# Computed single and combined swaps in a minibinder against an actinomycete EIIB protein

The target is the EIIB protein of the phosphotransferase system from Actinomycetes.

Target sequence: MSAKAESLIAAIGGRSNIGNVEACITRLRIEVSDPTKVDEEALREAGAFGVVLQGPVVQVVVGPEADALSAAMSKLLA

Starting binder sequence, 82 residues: SPISVDKAALLIIMFAMQPEPELSDEIIMDIIKEVLKRIDDPDAKEKIREAIEKLKEKLKKNPDSELIKKMIEVLEEYLKNN

Modelled complex:
Amino acid sequence: MSAKAESLIAAIGGRSNIGNVEACITRLRIEVSDPTKVDEEALREAGAFGVVLQGPVVQVVVGPEADALSAAMSKLLA
Amino acid sequence: SPISVDKAALLIIMFAMQPEPELSDEIIMDIIKEVLKRIDDPDAKEKIREAIEKLKEKLKKNPDSELIKKMIEVLEEYLKNN
């Protein structure tokens, strides 16, 4: 869980690029400062089923572990 | 990177059971199609058949769901082509 959360943070451009992380059902909803820093291939390698860029928001579909991953990511970002 | 068919089937069933705010049906179907391309699992066809049966049961309870109908169609096409 922690290693996967670390890989997701890195793929999104690191702590400095992340404003907020929320989970919703199967996905992580992540507010980013610079969407061009988001590495979609790295997200897939970290376990993402799909990645959707919607302006300043990245939707990362991770499946049933979304709540646990969001919590792990928030802990690392605190 | 490859995906286990168990994880793919679970994701598809979760999409069918709960609406995903901010994801259109078109985006959901695109994700499913890409996930199916990434399956590298010798049990894929059996597990996909089981997922179809679960989707058909859900469709009986929600007969107006175009998303579930599209999911079944894409999974049946997977079986034909693999």
């Amino acid at each position: 869980m922690s290693a996967k959360a670390e890989s997701l943070i890195a793929a999104i451009g690191g702590r400095s690029n992340i404003g907020n992380v929320e989970a919703c059902i199967t996905r992580l909803r992540i507010e980013v400062s610079d969407p061009t820093k988001v590495d979609e291939e790295a997200l897939r390698e970290a376990g993402a089923f799909g990645v959707v860029l919607q302006g300043p928001v990245v939707q990362v579909v991770v499946g049933p572990e979304a709540d646990a991953l969001s919590a792990a990511m928030s802990k690392l970002l605190a | 990177s490859p995906i286990s068919v168990d994880k793919a089937a679970l994701l598809i069933i979760m999409f069918a059971m709960q609406p995903e705010p901010e994801l259109s049906d078109e985006i959901i179907m695109d994700i499913i199609k890409e996930v199916l391309k990434r399956i590298d699992d010798p049990d894929a066809k059996e597990k996909i058949r089981e997922a179809i049966e679960k989707l058909k049961e859900k469709l009986k309870k929600n007969p107006d769901s175009e998303l579930i109908k599209k999911m079944i169609e894409v999974l049946e096409e997977y079986l034909k082509n693999n």

Structures and outcomes alike are computed here, so "better" and "worse" describe predicted interfaces and not measured affinities.

## Round 1: L11P

This swap puts a proline in place of a leucine on the binder's helix 1. With L11P in place, the target is predicted to be engaged far worse than by the reference, which at this point is the starting design.

In the reference, L11 is a greasy side chain resting against the target's T26, F49 and V61. For the proline variant the model settles on no reliable placement against the target, so there are no new contacts to compare. A likely reason is that proline fits poorly inside a helix and also offers less side chain to a hydrophobic patch. The reference stays as it was.

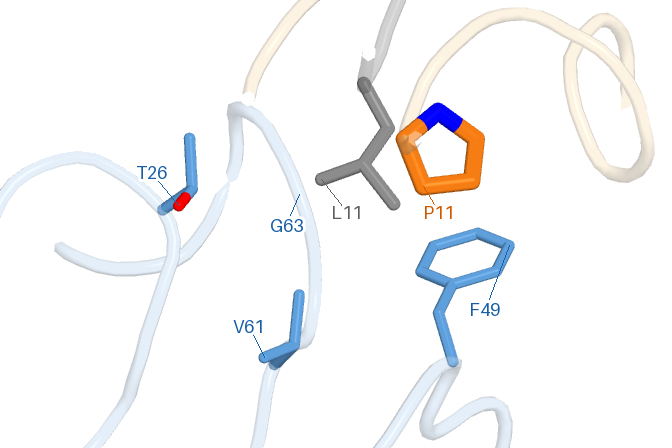
Close-up of L11P, with the old side chain in gray, the new one in orange and the target's T26, F49, V61 and G63 in blue. Dashes in these pictures mark polar contacts in a single prediction; the discussion ignores those that don't recur across predictions.

## Round 2: I3V

Residue 3 lies in the loop ahead of the binder's helix 1, and here its isoleucine becomes valine. Versus the reference, I3V is predicted to bind better.

Before the swap, I3 sits against the aromatic ring of the target's F49. Afterward V3 does the same, so the list of contacts does not account for the gain. Valine keeps the hydrophobic character and is slightly smaller, and perhaps this spot beside F49 suits the smaller side chain. V3 is carried forward, and the design containing it becomes the reference.

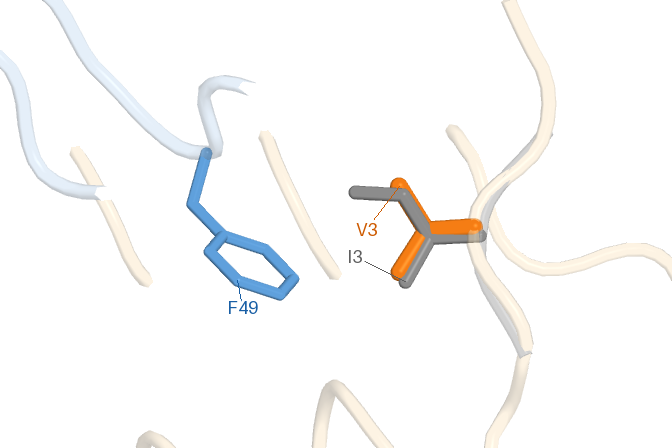
Close-up of I3V beside the target's F49.

## Round 3: L11I and E34D

Two swaps arrive together: L11I on helix 1, and E34D on helix 2 of the binder. In the double variant, recognition of the target is predicted to be better.

I11 touches the same target residues as L11 did: T26, F49 and V61. The clearer change is at position 34. E34 has no steady partner on the target, whereas D34 forms a salt bridge with the target's R44. Both residues are acidic, so the charge is unchanged and only the length differs; the shorter side chain may simply suit the distance better. Elsewhere, the binder's F15 gains contact with the target's V61. Since the swaps come as a pair, neither can be credited alone. Both are kept in the new reference.

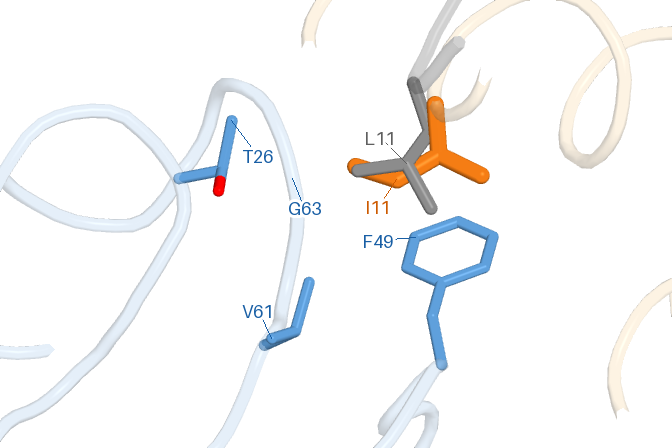
Close-up of L11I with the target's T26, F49, V61 and G63.

## Round 4: E20D, I31F and V35W

E20D is in the loop between the binder's helices 1 and 2, while I31F and V35W are on helix 2. Entry type: variant. Change: E20D, I31F, V35W. Predicted verdict: destabilizing for binding.

E20 in the reference bonds with the target's T26, makes a salt bridge with R27 and lies against I25 and R27. D20 keeps the salt bridge and its contact with R27 but loses T26 and I25. The larger aromatics do find partners: F31 extends from G50 to V51, V52 and V61, and W35 adds a hydrogen bond to the backbone of F49 while still touching its ring. Against that, S1 loses its contacts with R44 and E45, and D34 loses its salt bridge with R44. One possible reading is that the added bulk on helix 2 costs polar contacts nearby, though the three swaps cannot be separated. None is carried forward.

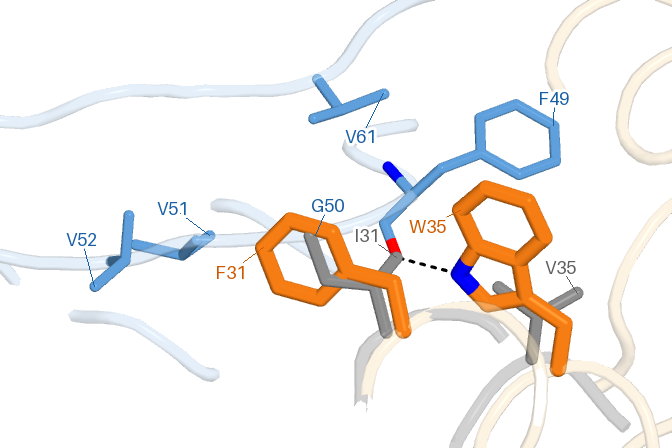
Close-up of I31F and V35W with the target's F49, G50, V51, V52 and V61.

## Round 5: K58E

K58E reverses a charge on the binder's helix 3. In this model, the swap appears to leave the binder no better or worse at binding the target.

Neither K58 nor E58 has a steady contact with the target. The only listed difference is that L23, in the loop between helices 1 and 2, now also touches the target's Q59. A charge change this far from any partner would be expected to matter little. The reference keeps K58.

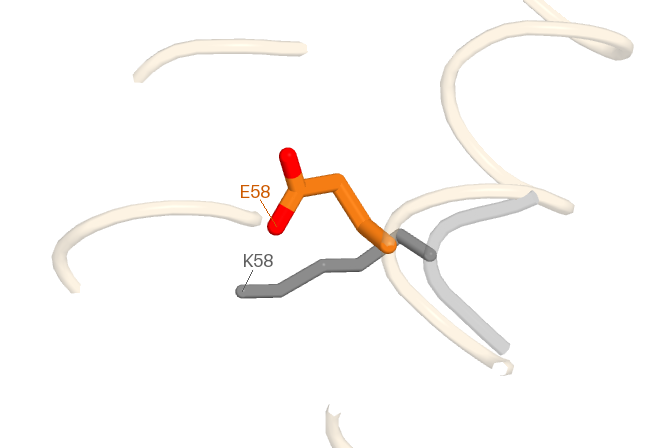
Close-up of K58E, where no target residue is close enough to be drawn.

## Round 6: P19N and I27F

P19N is in the loop after helix 1, and I27F is on helix 2. Variant P19N, I27F: predicted target affinity versus the reference is much lower.

Position 19 only grazes the target's I25, with proline or asparagine alike. I27 rests on the target's V52, and F27 reaches further, to G50, V52 and V61. I31 also picks up V61. Yet S1 loses its hydrogen bond to the backbone of R44 and its contact with E45, and I11 loses T26. The larger aromatic may be too bulky for this part of the interface, but P19N came with it, so the blame stays shared. The reference is unchanged.

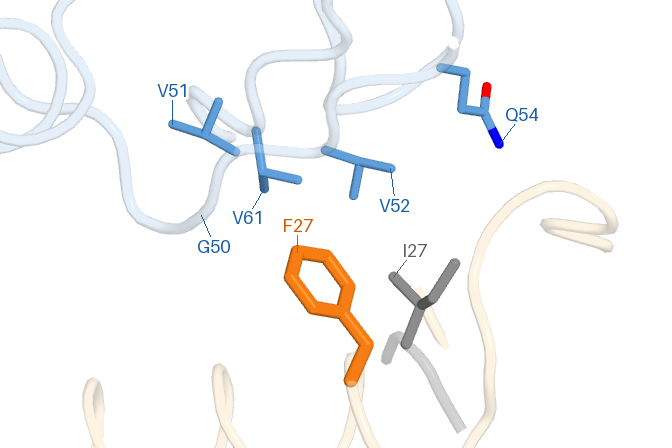
Close-up of I27F with the target's G50, V51, V52, Q54 and V61.

## Round 7: E20N and L23M

Both swaps fall in the loop between the binder's helices 1 and 2. With E20N and L23M in place, the target is predicted to be engaged far worse than by the reference.

The negative charge of E20 pairs with the target's positive R27, and the same side chain bonds with T26 and touches I25. Neutral N20 keeps only a hydrogen bond to R27. M23, meanwhile, stays against R27 just as L23 did. Losing a charge opposite an arginine is a plausible part of the drop, although L23M may contribute in ways its contacts do not show. Neither swap is kept.

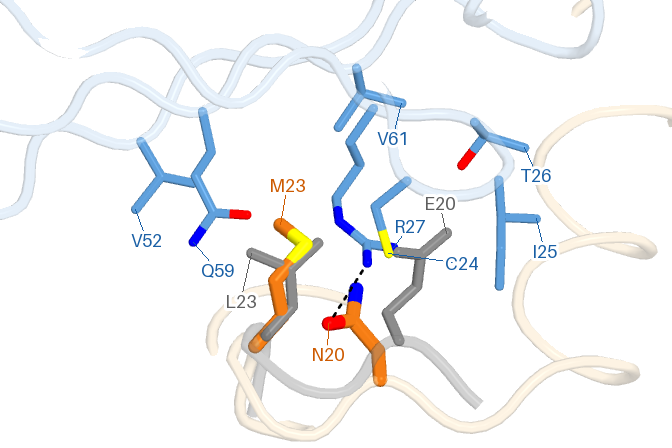
Close-up of E20N and L23M with the target's C24, I25, T26, R27, V52, Q59 and V61.

## Round 8: E20D, E22D and I27L

Two loop glutamates are shortened to aspartate, and an isoleucine on helix 2 becomes leucine. Versus the reference, the triple variant is predicted to bind worse.

D20 holds its salt bridge with the target's R27 but gives up T26 and I25. E22 in the reference forms a salt bridge with R29, a hydrogen bond to Q59 and, through its own backbone, another to Q54. D22 turns to R27 instead, and those three contacts go. L27 still sits on V52. Aspartate has the right charge but a shorter reach, which may be why partners are lost at both loop positions. The share owed to I27L is unknown. The reference keeps E20, E22 and I27.

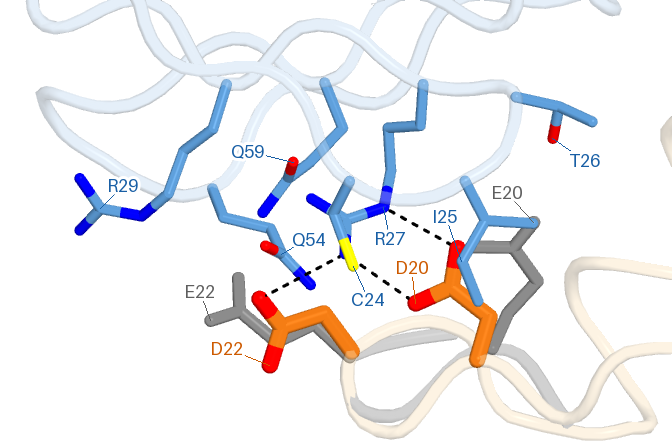
Close-up of E22D and E20D with the target's C24, I25, T26, R27, R29, Q54 and Q59.

## Round 9: V35F

V35F places an aromatic ring on the binder's helix 2. In the V35F variant, recognition of the target is predicted to be poorer.

Both V35 and F35 lie against the target's F49, so the local partner is the same. The differences are elsewhere: M14 loses P64, and E20 loses its contacts with I25 and T26. K7 gains a salt bridge with E65, although it also comes near the like-charged K4, and I11 gains G63. The larger ring may shift how the binder settles, at the expense of the E20 loop. As a lone swap on this background it is not carried forward.

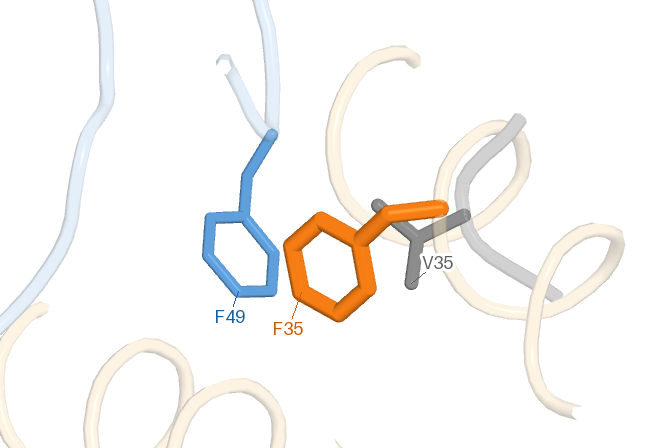
Close-up of V35F beside the target's F49.

## Round 10: I11A, V35L and R38L

I11A trims a side chain on helix 1, while V35L and R38L alter helix 2. Entry type: variant. Change: I11A, V35L, R38L. Predicted verdict: strongly destabilizing for binding.

The reference has I11 against the target's T26, F49 and V61, and V35 against F49. R38 lies along R44, despite the like charges, and its side chain bonds to the backbone of A48 and F49. The variant has no dependable placement, so its contacts cannot be read. Alanine offers far less hydrophobic surface than isoleucine, and leucine cannot replace arginine's hydrogen bonds; either could contribute, but the round does not separate them. The reference stands.

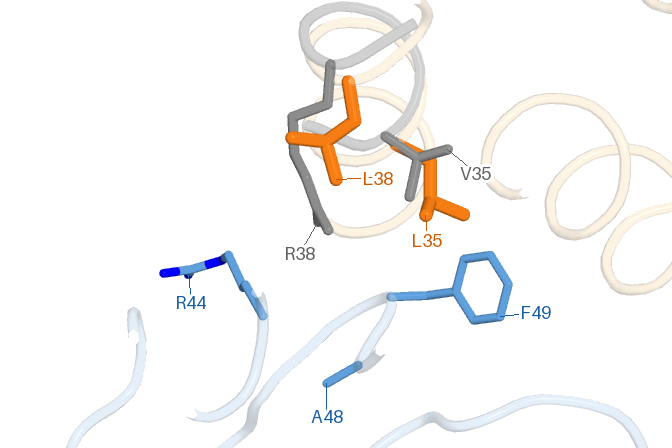
Close-up of R38L and V35L, with the variant laid onto the earlier design's pose and the target's R44, A48 and F49 drawn.

## Round 11: L23I and I31S

L23I is in the loop before helix 2, and I31S is on helix 2 itself. In this model, the pair appears to leave the binder far worse at binding the target.

L23 covers part of the target's R27, and I31 rests against G50. With both swaps made, the model again gives no trustworthy arrangement of the two proteins. Serine is small and polar where isoleucine was hydrophobic, which probably weakens that contact, but L23I cannot be cleared of a role. Both residues revert, and the reference remains the one from Round 3.

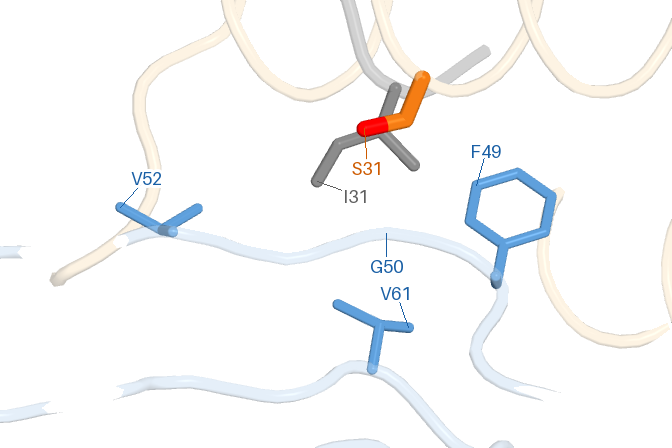
Close-up of I31S with the target's F49, G50, V52 and V61.

## Round 12: F15M, V35F and A51L

V35F returns, now accompanied by F15M on helix 1 and A51L on helix 3. Variant F15M, V35F, A51L: predicted target affinity versus the reference is higher.

M15 stays on the target's V61, as F15 did, and F35 stays on F49, as V35 did. Position 51 has no steady target contact before or after. At the start of the chain, S1 exchanges its side-chain bond to the backbone of R44, and its contact with E45, for backbone-to-backbone hydrogen bonds with E45 and G47. P2 now touches E45, while K7 loses F49.

V35F alone is predicted to be worse on this same background, so F15M, A51L or both must offset it. Flexible methionine may leave more room for the new ring, but the contacts do not prove this. All three swaps enter the new reference.

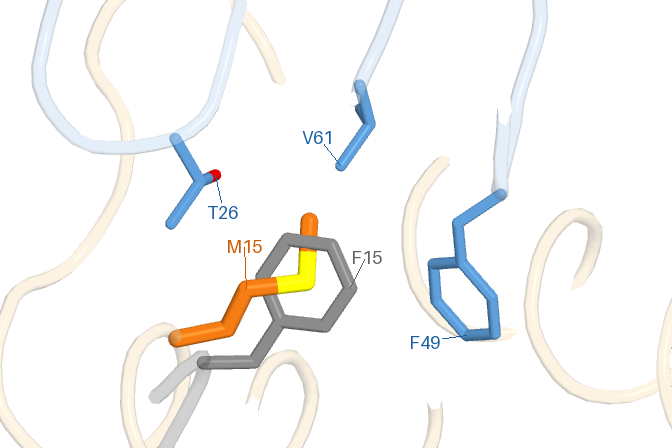
Close-up of F15M with the target's T26, F49 and V61.

## Round 13: V3F

V3F enlarges the loop residue that Round 2 made smaller. With V3F in place, the target is predicted to be engaged worse than by the reference.

V3 now lies against the target's G47, A48 and F49, and F3 touches the same three. What disappears is the backbone hydrogen bond between S1 and G47. The bulk of phenylalanine may disturb the neighboring strand of contacts, which would agree with the earlier gain from isoleucine to valine. V3 stays.

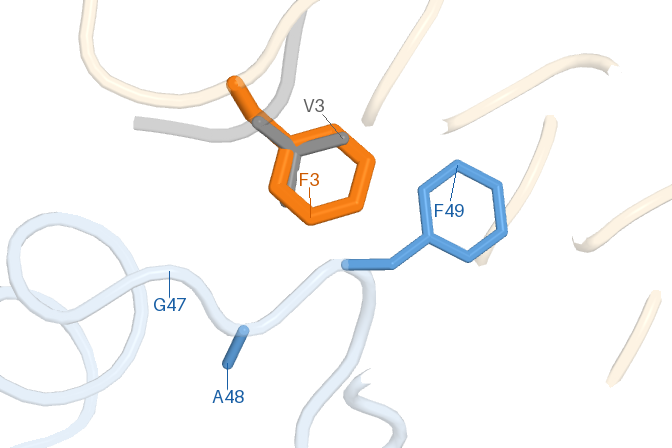
Close-up of V3F with the target's G47, A48 and F49.

## Round 14: P2H, V3Q and M14F

P2H and V3Q change the opening loop, and M14F changes helix 1. Versus the reference, this variant is predicted to bind far worse.

P2 touches the target's E45, but H2 finds no steady partner. V3 gives up its hydrophobic contacts with G47, A48 and F49, and Q3 has only a hydrogen bond to the backbone of A48. F14 keeps T26 but loses P64. S1 also loses both backbone bonds, to E45 and G47, and E20 loses I25. A polar side chain beside F49 is a plausible weakness, though three swaps share the result. None is kept.

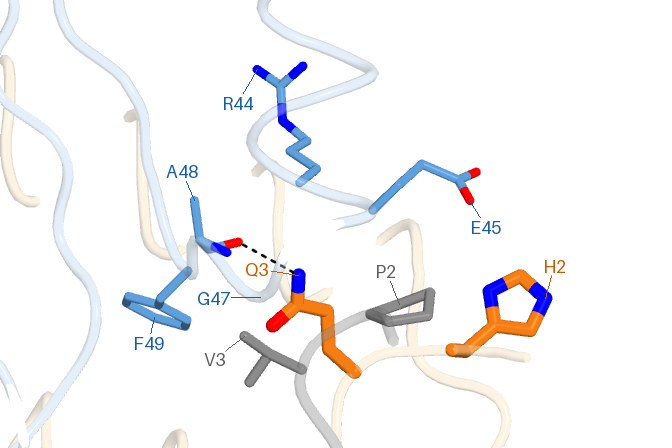
Close-up of V3Q and P2H with the target's R44, E45, G47, A48 and F49.

## Round 15: S1Q

S1Q lengthens the side chain of the binder's first residue. In the S1Q variant, recognition of the target is predicted to be intact, about equal to that of the reference.

S1 holds the target through backbone-to-backbone hydrogen bonds with E45 and G47, and Q1 makes the same two. Because these bonds do not use the side chain, a change of side chain would be expected to have little effect. The reference keeps S1.

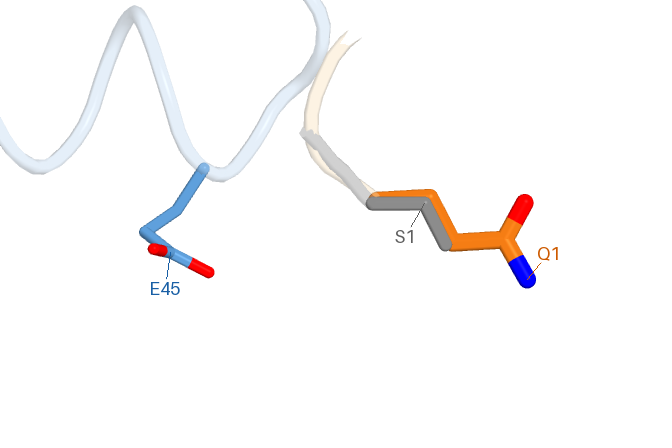
Close-up of S1Q beside the target's E45.

## Round 16: L23D and R38Y

L23D introduces a negative charge in the loop before helix 2, and R38Y replaces an arginine on helix 2. Entry type: variant. Change: L23D, R38Y. Predicted verdict: strongly destabilizing for binding.

L23 covers the target's R27 and Q59. D23 does gain a salt bridge with R27, but the contact with Q59 goes. R38 pairs with the target's E41 and lies along R44; Y38 keeps R44 and, having no positive charge, loses the salt bridge with E41. The whole binder also shifts on the target: K7 and I11 gain contacts, while S1 loses G47 and P2 loses E45. The new charge pair evidently does not make up for the rest in this model, but the two swaps cannot be told apart. Neither is adopted.

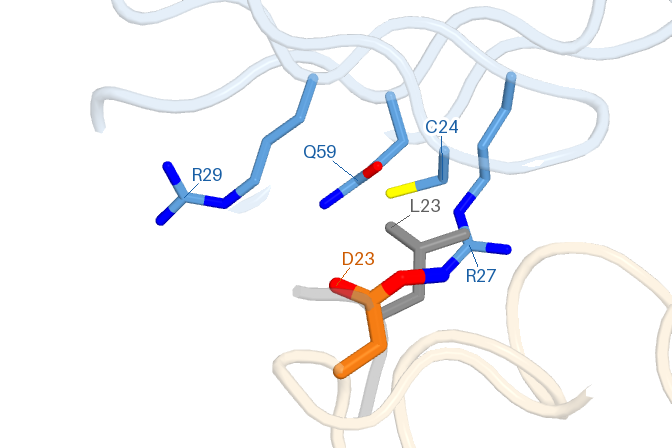
Close-up of L23D, with the old binder laid onto the new pose and the target's C24, R27, R29 and Q59 drawn.

## Round 17: E22Y and I27V

E22Y replaces an acidic loop residue with an aromatic one, and I27V trims helix 2. In this model, the pair appears to leave the binder worse at binding the target.

E22 has a salt bridge with the target's R29, a hydrogen bond to Q59 and a backbone bond to Q54. Y22 has none of these and lies against R27 instead. V27 remains on V52. P21 loses its backbone bond to R27, S1 loses G47, and M15 moves from V61 to F49. Tyrosine carries no negative charge to offer R29, a likely part of the loss, with I27V's share unresolved. The reference is unchanged.

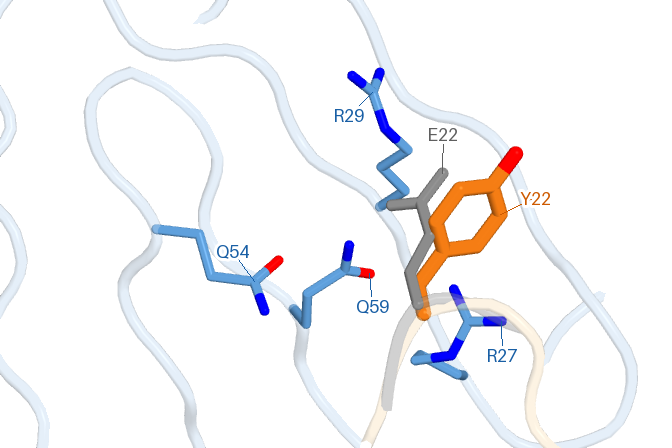
Close-up of E22Y with the target's R27, R29, Q54 and Q59.

## Round 18: F35M and D43N

F35M removes the aromatic ring gained in Round 12, and D43N neutralizes a loop residue after helix 2. Variant F35M, D43N: predicted target affinity versus the reference is much lower.

M35 still touches the target's F49, and position 43 has no steady target contact in either form. The start of the chain changes more: S1 loses its backbone bonds to E45 and G47 and returns to bonding the backbone of R44, and P2 leaves E45. An aromatic ring may suit F49 better than methionine on this background, but the contacts alone do not explain so large a drop. F35 and D43 stay.

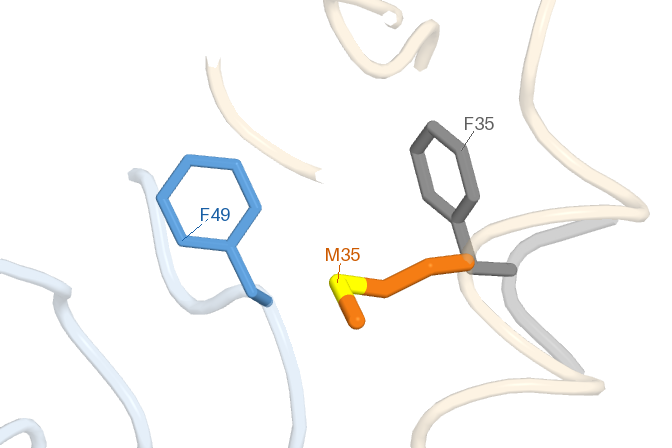
Close-up of F35M beside the target's F49.

## Round 19: L10T and M15I

Both swaps are on the binder's helix 1. With L10T and M15I in place, the target is predicted to be engaged about as well as by the reference.

L10 rests on the target's P64, and T10 has no steady partner. M15 touches V61, while I15 only skims T26. The backbone bond from E22 to Q54 also goes. Despite these losses the prediction barely moves, which suggests that these contacts contribute little, or that the two swaps balance each other. The reference is kept as it is.

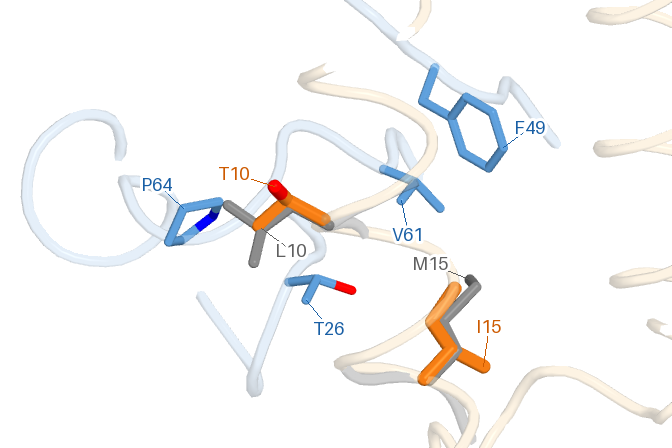
Close-up of M15I and L10T with the target's T26, F49, V61 and P64.

## The best design

The best design overall is the one from Round 12. It differs from the start by I3V, L11I, F15M, E34D, V35F and A51L, and is predicted to bind far better than the starting design.

Final binder sequence: SPVSVDKAALIIIMMAMQPEPELSDEIIMDIIKDFLKRIDDPDAKEKIRELIEKLKEKLKKNPDSELIKKMIEVLEEYLKNN

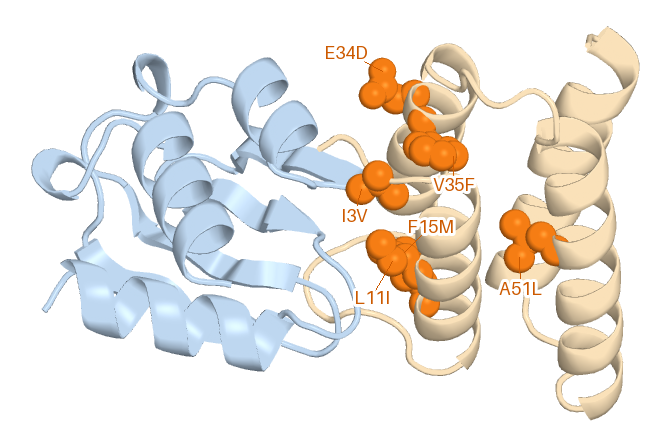
The whole final complex, with the target in pale blue, the binder in pale orange and the side chains that differ from the start as orange spheres.

## What this target wants from a binder

The predictions favor a hydrophobic center around the target's F49, flanked by charged and polar contacts. V3, I11 and F35 all meet F49. Position 3 favors a small hydrophobic residue: valine is predicted to beat both isoleucine and phenylalanine in single swaps, and glutamine fares badly in company. Position 11 favors a branched or leucine-like side chain, and proline is to be avoided there. Alanine also appears in a failing combination. Position 35 depends on its surroundings: phenylalanine is unfavorable alone but belongs to the best design alongside F15M and A51L.

On helix 2, I27 and I31 cover the target's V52 and G50. Every variant that changes either one is predicted to be worse, whether the new residue is larger, smaller or polar, though always with other swaps present. Keeping isoleucine at both is the cautious choice.

The loop before helix 2 favors acidic residues facing the target's arginines. E20 serves R27 and T26, and E22 serves R29 and Q59. Shortening them to aspartate or removing the charge coincides with lost contacts and poorer predictions, again only in combinations. L23, between R27 and Q59, has no successful replacement among methionine, isoleucine and aspartate, but none was tried alone.

Near the target's R44, D34 supplies a fitting negative charge, while R38 pairs with E41. Losing R38's charge accompanies two large predicted drops, neither of them isolated.

Some positions look forgiving. S1 tolerates glutamine because its bonds come from the backbone, K58 lies away from the target, and L10T with M15I is neutral as a pair. Extra contacts are not a sufficient goal: several larger side chains touch more of the target and are still predicted to bind worse.